Side-chain edits at the interface of a minibinder and a bacterial GatB/YqeY domain-containing protein

The target was a bacterial GatB/YqeY domain-containing protein, with this sequence: MLREELQKALRSAADAGDSRSAATLRLVLAALAQRDREARAAGAPGDLDDEAIRDLLREMIAQRRADIRRCEASARLEEAEREAEEIRVLERFLPTRLSEQELDAAVDQAIAELSARSLKDAGRVMALLKERYNGRIDPGAAKKRVCARLST

The starting design was a 71-residue minibinder: MNKEALEVYAEFGAELTEEEKKALRLFDPRYAGMLFYYIEEALEEGEKMTREDMHDLFEKGFKFFLYRLNQ

Backbone model:
């Protein structure tokens, strides 16, 4: 459970005196608690599942990447470095994206498993890749590869 | 609620533009309350939190609130 992993990581960072990691993880848990409260106020179940938590982490990373671009444009390199370090803390809880070689292999395997032969099958291939690799694949890069293979 | 954290939150709010201050009034008091809770928890566990650490936490929490508001 990702929520428990985040809580455990916070305790570990605090015990180790890793103040930056601890502060980053506290912010994640505060934002998570806020989202749980918002869902309950709207009449939904209040506990975000692991995929919703990953989406929260991706949002926090995206914000920091935008801040890095601004810092680099203004030659504020120490601030950019601090933001990058926080991104690395958050990325520990997200799956690593497939390399180009791994993506090629995954596409070939999915096509073979489904006996996919033509572009009519592309949707089924993409659905399998999404299910199996959830968040580890660039959908555009995967679709390009799938369509190229099924067009020949 | 930690007295120093309250002082830092007030200082943070005073640094904002008038447009940001309008957004701060919409900032969920319970979200700010969760940040105060985590500051207090950190101090109870013996972690040293400077005024700069508290300010950074409030700033990043508010920036994330604004990010979500604008999506």
């Amino acid at each position: 459970m990702l929520r428990e992993e985040l809580q455990k990581a916070l305790r570990s960072a605090a015990d180790a005196g890793d103040s930056r990691s601890a502060a980053t993880l506290r912010l994640v848990l505060a934002a998570l608690a806020q989202r749980d409260r918002e869902a309950r106020a709207a009449g939904a179940p209040g506990d975000l599942d692991d995929e919703a938590i990953r989406d929260l982490l991706r949002e926090m990373i995206a914000q920091r990447r935008a801040d890095i671009r601004r810092c680099e444009a203004s030659a504020r390199l120490e601030e950019a470095e601090r933001e990058a370090e926080e991104i690395r803390v958050l990325e520990r809880f997200l799956p690593t994206r497939l390399s180009e070689q791994e993506l090629d292999a995954a596409v070939d395997q999915a096509i073979a498993e489904l006996s996919a032969r033509s572009l009519k099958d592309a949707g089924r291939v993409m659905a399998l890749l999404k299910e199996r690799y959830n968040g580890r694949i660039d959908p555009g890069a995967a679709k390009k590869r799938v369509c190229a293979r099924l067009s020949t | 609620m930690n007295k120093e954290a309250l002082e830092v939150y007030a200082e943070f709010g005073a640094e904002l533009t008038e447009e940001e201050k309008k957004a701060l009034r919409l900032f969920d008091p319970r979200y700010a309350g969760m940040l105060f809770y985590y500051i207090e928890e950190a101090l109870e566990e013996g972690e040293k939190m400077t005024r700069e650490d508290m300010h950074d936490l409030f700033e990043k929490g508010f920036k994330f609130f604004l990010y979500r508001l604008n999506q």

Every structure and outcome here was computed, so each reflects a prediction about the interface and none is a lab measurement.

The site was a helical surface with a nonpolar middle, around target Leu27, Ala30, Leu56 and Met60, and a charged rim. From the binder's second helix, Tyr31 lay against target Gln34, Met34 against Ala30 and Ala33, and Tyr38 against Arg26, Leu29 and Ala30. From its third helix, Phe64 sat among target Ala31, Leu56, Glu59 and Met60, and Tyr67 rested on Glu59 and Gln63. Binder Glu47, Lys60, Lys63 and Arg68 formed salt bridges with target Arg26, Glu86, Asp67 and Glu38, respectively.

All edits were to the binder, and each round was built on and compared with the parent sequence, meaning the best design up to that point.

Round 1 evaluated Tyr38Phe, Glu45Thr, Lys60Glu and Phe64Lys, and the result was predicted to be a far looser binder than the parent sequence. It could not be placed reliably on the target. Glu60 would have faced a like charge in target Glu86, and Lys64 would have brought a charge up against target Leu56 and Met60. Either could have been costly, though the four edits cannot be separated.

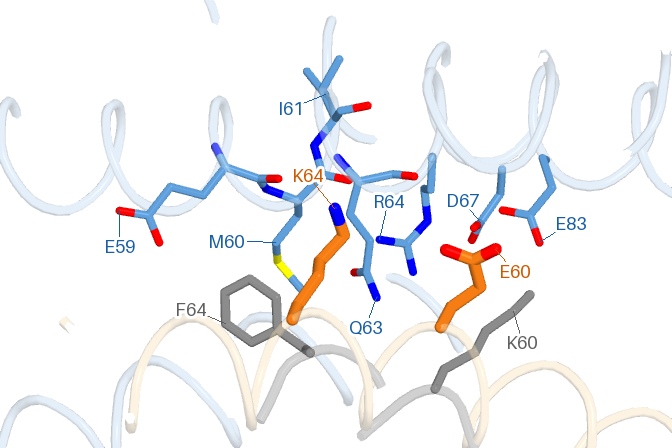
Phe64Lys and Lys60Glu laid onto the earlier pose near target Met60, Arg64 and Glu83, with old side chains in gray, new ones in orange and target residues in blue. The close-ups each come from a single predicted structure, whose polar contacts are dashed; only those that persist from model to model count as bonds in the text.

In round 2, I'd call Leu57Ala a heavy loser for predicted binding. Leu57, on the binder's third helix, had only grazed target Ala23 and Leu27, yet the alanine variant had no dependable pose. Such light contact hardly explains the loss; perhaps the leucine also supported the binder's own fold.

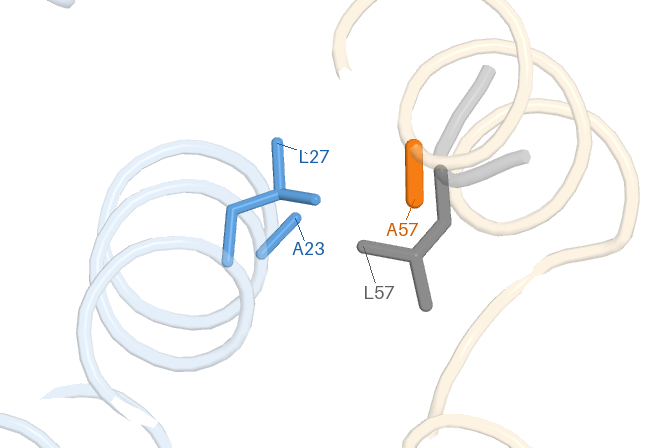
Leu57Ala beside target Ala23 and Leu27.

In round 3, the modelled complex with the Glu47Val variant bound less tightly than that of the parent sequence. Glu47 had reached from a binder loop to pair with target Arg26. Valine cannot make that salt bridge, and its branched shape may also have suited the loop poorly, but the variant's placement was too uncertain to tell.

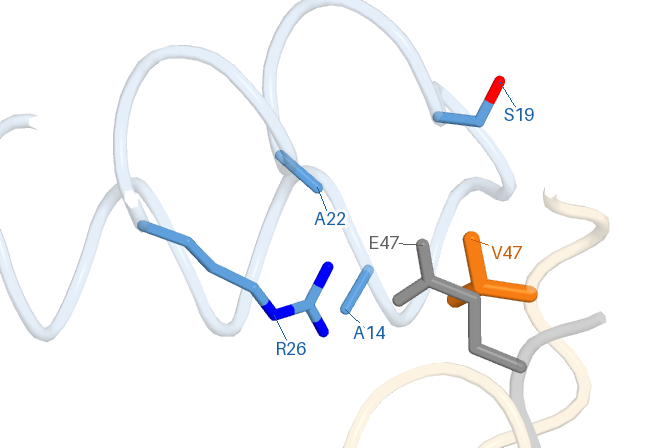
Glu47Val with target Ala14, Ser19, Ala22 and Arg26.

Round 4 tested Lys60Met with Lys63Leu, giving what was expected to be a much looser binder, with no settled pose. Both edits kept a hydrocarbon stretch but dropped the positive charge that had paired with target Glu86 or Asp67. My inference is that this acidic edge favored charged partners.

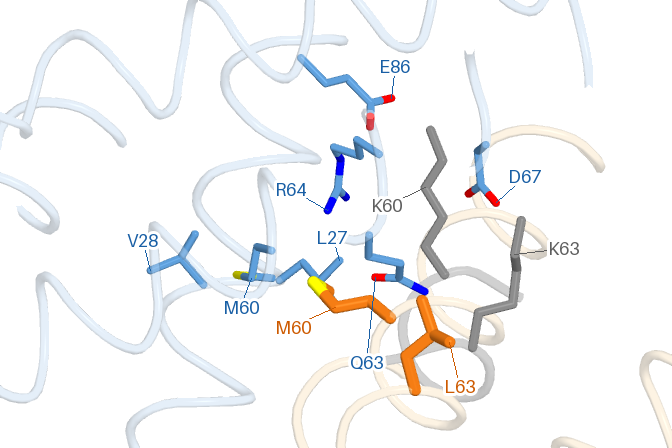
Lys60Met and Lys63Leu laid onto the earlier pose, with target Leu27, Asp67 and Glu86.

I'd call round 5, Glu47Leu with Lys60Ile, a big loser for computed binding. The pair removed the salt bridges to target Arg26 and Glu86 together, and no convincing arrangement of the complex emerged. As in rounds 1 and 4, binder position 60 lost its positive charge, again alongside another change.

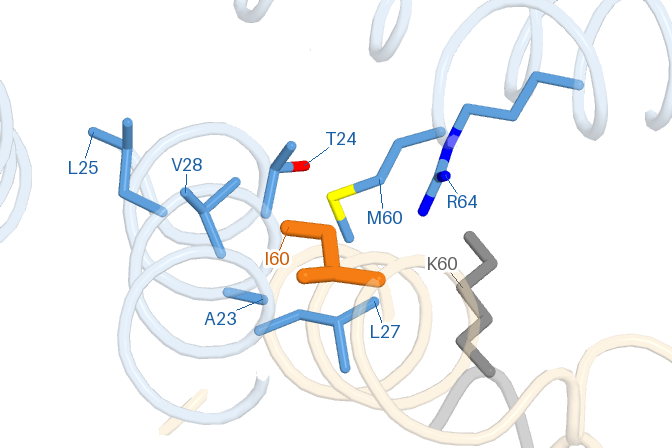
Lys60Ile laid onto the earlier pose, near target Thr24, Leu27 and Arg64.

Round 6 combined Tyr38Glu, Phe64His, Arg68Glu and Gln71Leu, and the complex was predicted to bind less tightly, with its geometry unresolved. Two of the binder's packing rings gave way to more polar groups, and position 68 took on the same charge as its former partner, target Glu38. Binder Gln71 had made no lasting contact.

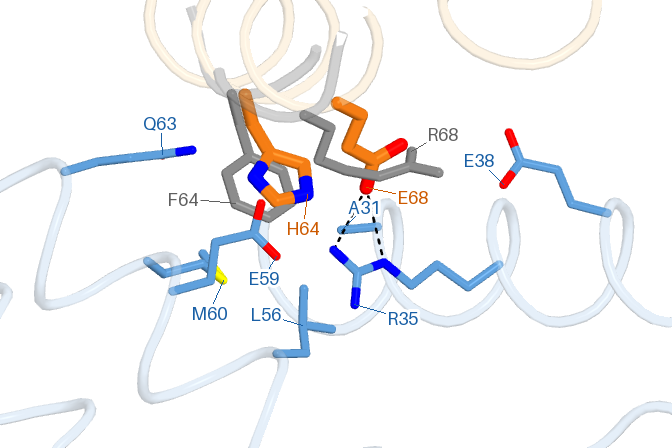
Phe64His and Arg68Glu with target Arg35, Glu38, Leu56 and Met60.

Under evaluation in round 7 were Glu15Ser, Lys60Arg, Lys63Arg and Phe64Arg, which gave a looser predicted binder and no trustworthy pose. Binder Glu15 had no regular partner on the target, and both lysine edits conserved charge. I suspect the arginine at 64, which put a charge where a ring had met target Leu56 and Met60, but it was not tested alone.

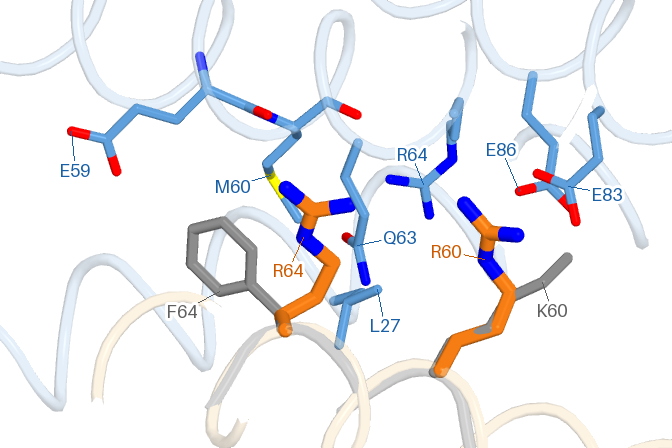
Phe64Arg and Lys60Arg laid onto the earlier pose, with target Leu27, Met60, Glu83 and Glu86.

In round 8, I'd call Tyr31Ser a big winner for predicted binding, and the variant became the parent sequence. The tyrosine had leaned on target Gln34, whereas the serine hydrogen-bonded to it, and the pose shifted. Binder Met34 traded target Ala33 for Gln34, while binder Tyr37 and Glu41 picked up packing and a salt bridge with target Arg37. Binder Arg30 gave up its backbone hydrogen bond to that arginine, and binder Asp56 no longer sat close to the like-charged target Glu86. The bulky ring had plausibly kept the helix from settling into a better position.

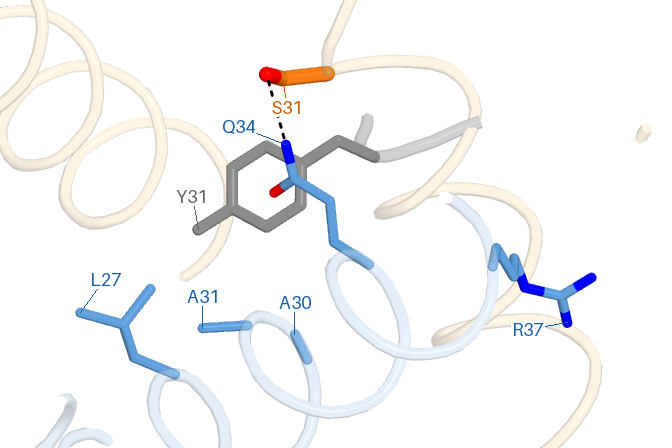
Tyr31Ser with target Ala30, Gln34 and Arg37.

In round 9, the complex carrying Met34Asp and Glu45Ser was computed to bind more tightly, and both edits were kept. Binder Met34 had lain along target Gln34 and Arg37; the aspartate made a salt bridge with Arg37 and touched Ala30. Binder Tyr37 and Glu41 let go of that arginine, binder Leu35 met target Ala30, and binder Tyr38 exchanged Ala30 for target Leu10 and Arg26. Position 45 made no consistent contact either way, so the aspartate seems the likelier contributor, though it was not isolated.

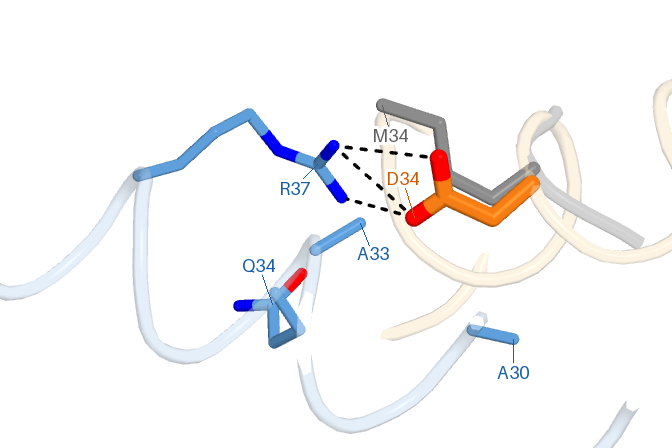
Met34Asp with the old binder laid onto the new pose, beside target Ala30, Gln34 and Arg37.

Round 10 examined Tyr38Asn alone, and the modelled binder was far looser than the parent sequence. The tyrosine had spanned target Leu10, Arg26 and Leu29, while asparagine reached only Arg26. A short polar side chain apparently could not replace a broad ring over those leucines.

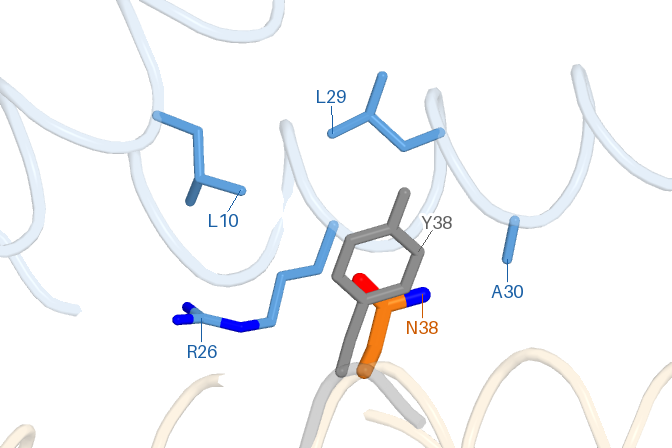
Tyr38Asn with target Leu10, Arg26, Leu29 and Ala30.

I'd call round 11, Leu35Val with Tyr67Trp, a loser for expected binding. The shorter valine scarcely reached target Ala30, where leucine had packed. The tryptophan kept target Gln63 but left Glu59 for Ala62 and Ala66. Elsewhere, binder Asp34, Tyr38 and Leu57 lost their contacts with target Ala30, Leu10 and Ala23, respectively, and gains such as a salt bridge from binder Lys63 to target Glu83 evidently did not compensate.

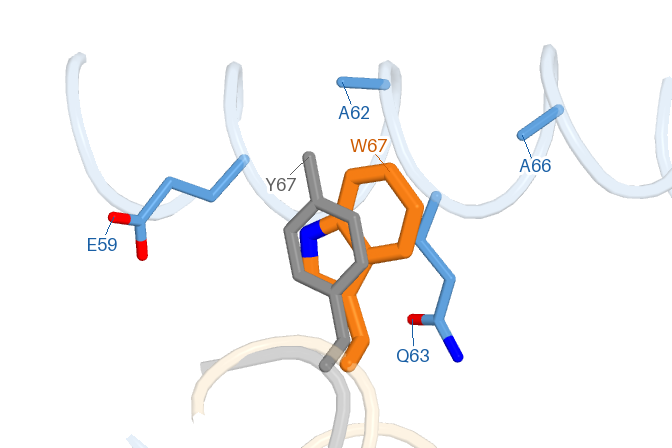
Tyr67Trp with target Glu59, Ala62, Gln63 and Ala66.

Round 12 brought Pro29Arg, Gly61Ala, Tyr67Trp and Arg68Gln, and the complex was predicted to bind more tightly, so all four entered the parent sequence. This time Trp67 covered target Ala62 while keeping Glu59 and Gln63. Gln68 gave up the salt bridge to target Glu38 and only brushed Arg35, but it also removed a positive charge from beside that arginine. Binder Tyr38 regained target Ala30, and binder Met49 settled against target Arg26.

Binder Arg29 made no steady contact and Ala61 only skimmed target Leu27, though replacing proline or glycine can stabilize a helix. No single edit can take the credit. Since Trp67 was accommodated here, Leu35Val looks the more suspect edit of round 11.

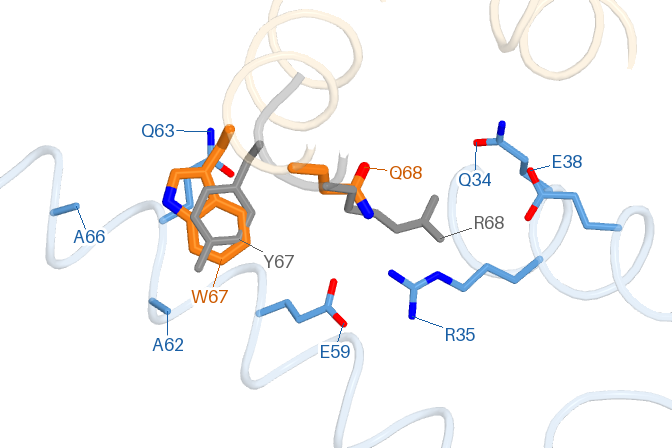
Tyr67Trp and Arg68Gln with target Arg35, Glu38, Glu59, Ala62 and Gln63.

Round 13 assessed Met49Tyr, Leu57Phe, Phe64Asn and Trp67Leu, and the result was computed to be a much looser binder. Binder Phe64 had packed against target Leu56, Glu59, Met60 and Gln63, but asparagine made only glancing contacts. Leu67 likewise kept just a faint touch on target Gln63. Tyr49 moved from target Arg26 to Ala23, Phe57 kept the leucine's partners, and binder Asp56 ended up near the like charges of target Glu83 and Glu86. Losing the rings at 64 and 67 is the most plausible cause.

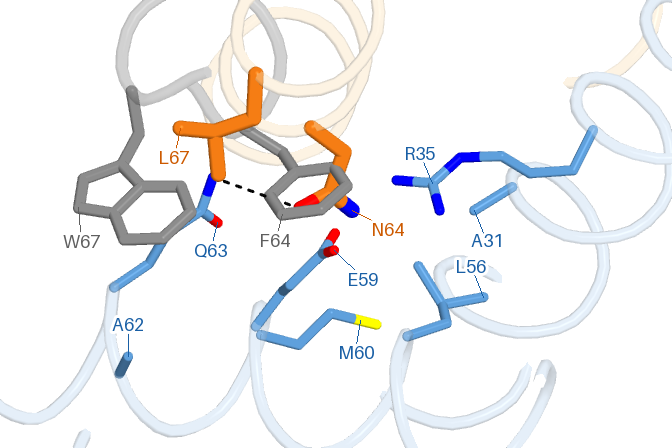
Phe64Asn and Trp67Leu with target Leu56, Glu59, Met60, Ala62 and Gln63.

In round 14, I'd call Leu57Phe on its own neutral for predicted binding, and the parent sequence stood. The ring lay on target Arg26 and Leu27 just as leucine had. Binder Arg30 and Glu41 gained salt bridges to target Glu38 and Arg26, while binder Met49 lost its hold on Arg26. This tolerance points to the other edits as the trouble in round 13.

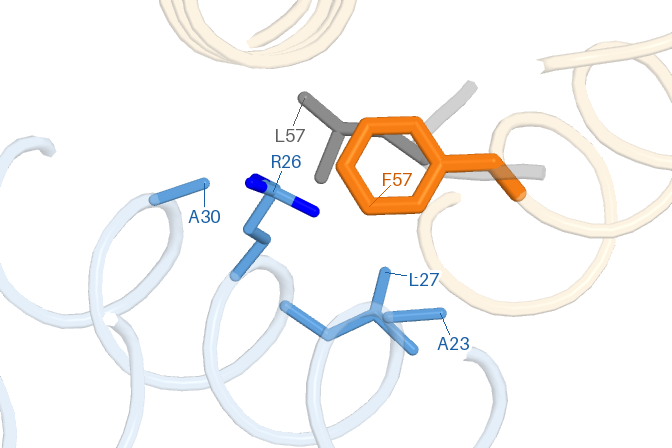
Leu57Phe with target Ala23, Arg26, Leu27 and Ala30.

In round 15, the modelled Glu47Leu complex bound about as tightly as that of the parent sequence, and the edit was not kept. Leucine traded the salt bridge with target Arg26 for packing on target Leu10, and binder Asp53 took over the arginine. That substitute may explain the contrast with valine in round 3, although the parent sequence had also changed since then.

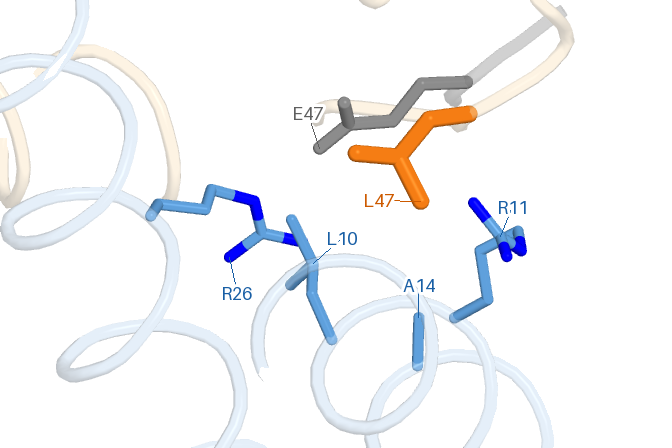
Glu47Leu with target Leu10, Arg11, Ala14 and Arg26.

Round 16 put Asp34Gln and Lys63Thr to the test, and the predicted binder was far looser, with no well-defined position on the target. The edits neutralized the partners of target Arg37 and Asp67, taking a salt bridge from each of the binder's contacting helices. This round alone could not say which mattered more.

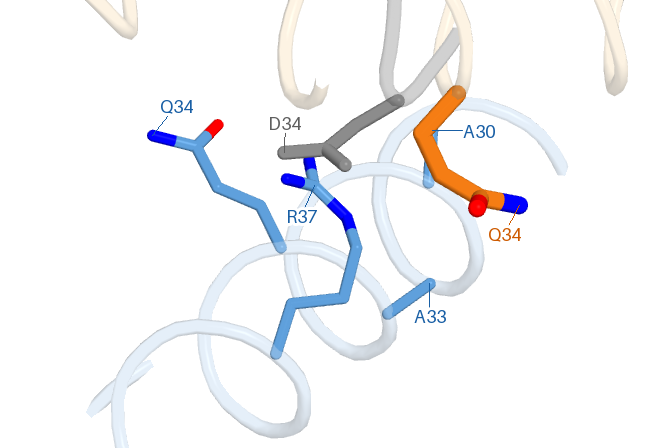
Asp34Gln with target Ala30, Ala33, Gln34 and Arg37.

I'd call round 17, Asp56Ile with Leu57Trp, a severe loser for modelled binding. Position 56 had no stable target contact before or after. The tryptophan kept target Arg26 and Leu27 and added packing on Ala23 and a hydrogen bond to its backbone. Meanwhile binder Met49 came off target Arg26, and binder Lys60 approached the like-charged target Arg64. These contacts do not readily explain so large a loss; the indole may have been too bulky, or the isoleucine poorly tolerated.

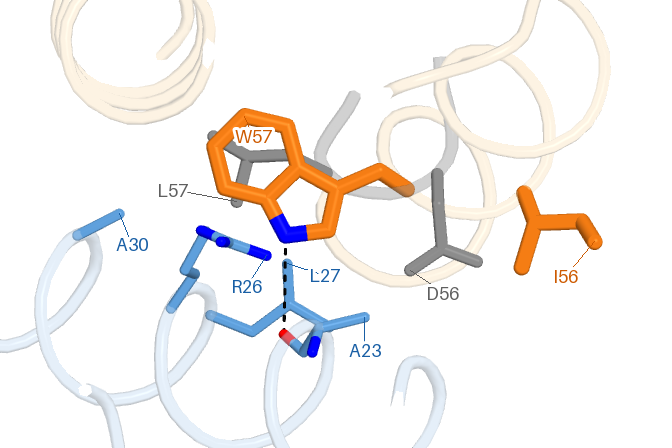
Leu57Trp and Asp56Ile with target Ala23, Arg26 and Leu27.

In round 18, the complex with Asp34Gly and Gln68Asn was expected to bind about as tightly as before, and neither edit was adopted. Glycine lost the salt bridge to target Arg37, while binder Arg30 gained a backbone hydrogen bond to target Gln34, perhaps in compensation. Asn68 brushed target Arg35 and Glu59 as glutamine had. The charge at binder position 34 thus looked dispensable, which shifts suspicion in round 16 toward Lys63Thr or a poor fit of glutamine.

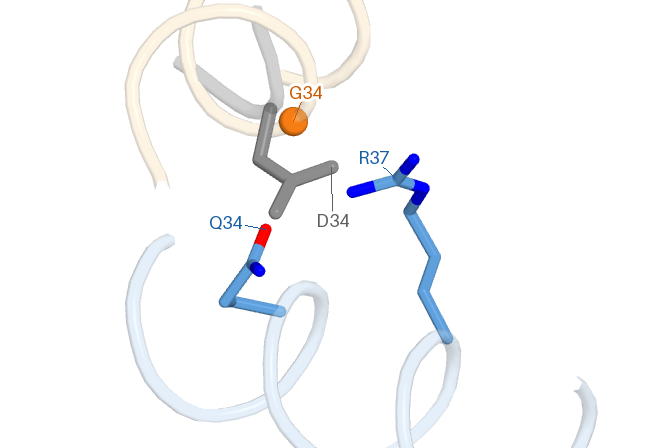
Asp34Gly with target Gln34 and Arg37.

Round 19 evaluated Lys60Arg with Trp67Tyr, and the result was predicted to be about as tight a binder as the parent sequence, which was retained. Arginine kept target Leu27 and Glu86 and added a salt bridge to Glu83, but also came near target Arg64 and Arg82, so attraction and repulsion may have cancelled. Tyr67 held target Ala62 and Gln63 and lost Glu59.

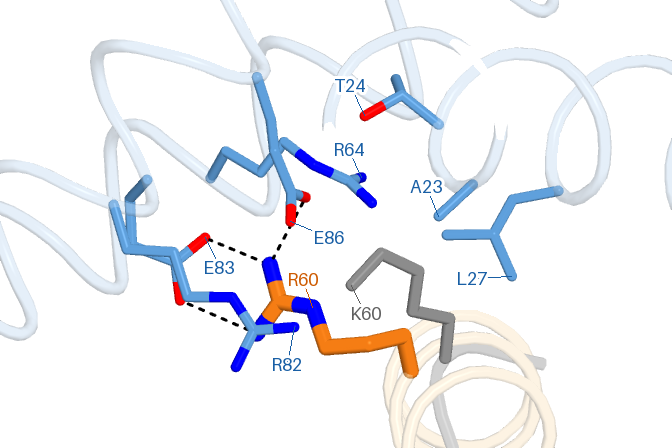
Lys60Arg with target Leu27, Arg64, Arg82, Glu83 and Glu86.

The best design overall came from round 12. It carried Pro29Arg, Tyr31Ser, Met34Asp, Glu45Ser, Gly61Ala, Tyr67Trp and Arg68Gln, had a confidently modelled interface, and was predicted to bind far better than the start. Its sequence was: MNKEALEVYAEFGAELTEEEKKALRLFDRRSAGDLFYYIEEALESGEKMTREDMHDLFEKAFKFFLWQLNQ

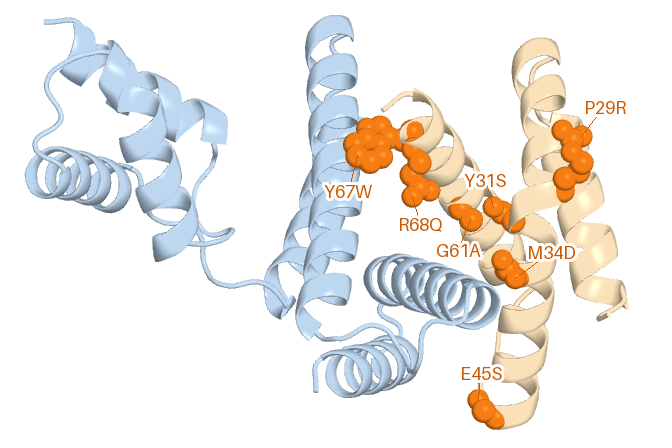
The whole final complex, with the target in pale blue, the binder in pale orange and side chains that differ from the start as orange spheres.

On the binder's second helix, the predictions favored a small hydrogen-bonding residue at 31, facing target Gln34, and a large ring at 38, over target Arg26, Leu29 and Ala30. Single edits support both. On the third helix they favored leucine or phenylalanine at 57, against target Arg26 and Leu27. With evidence only from combined edits, they also favored leucine at 35 on target Ala30, phenylalanine at 64 on target Leu56 and Met60, and tryptophan or tyrosine at 67 along target Gln63.

Around that packing, the predictions favored lysine or arginine at binder position 60 for target Glu86, and lysine at 63 for target Asp67, again judging from combined edits. The binder's acids at 34 and 47 suited target Arg37 and Arg26, but each could be replaced when another contact formed. The things to avoid were tyrosine at 31, a short side chain at 38 or 57, valine at 47 and, less certainly, tryptophan at 57, polar or charged residues at 64, and loss of the positive charges at 60 and 63.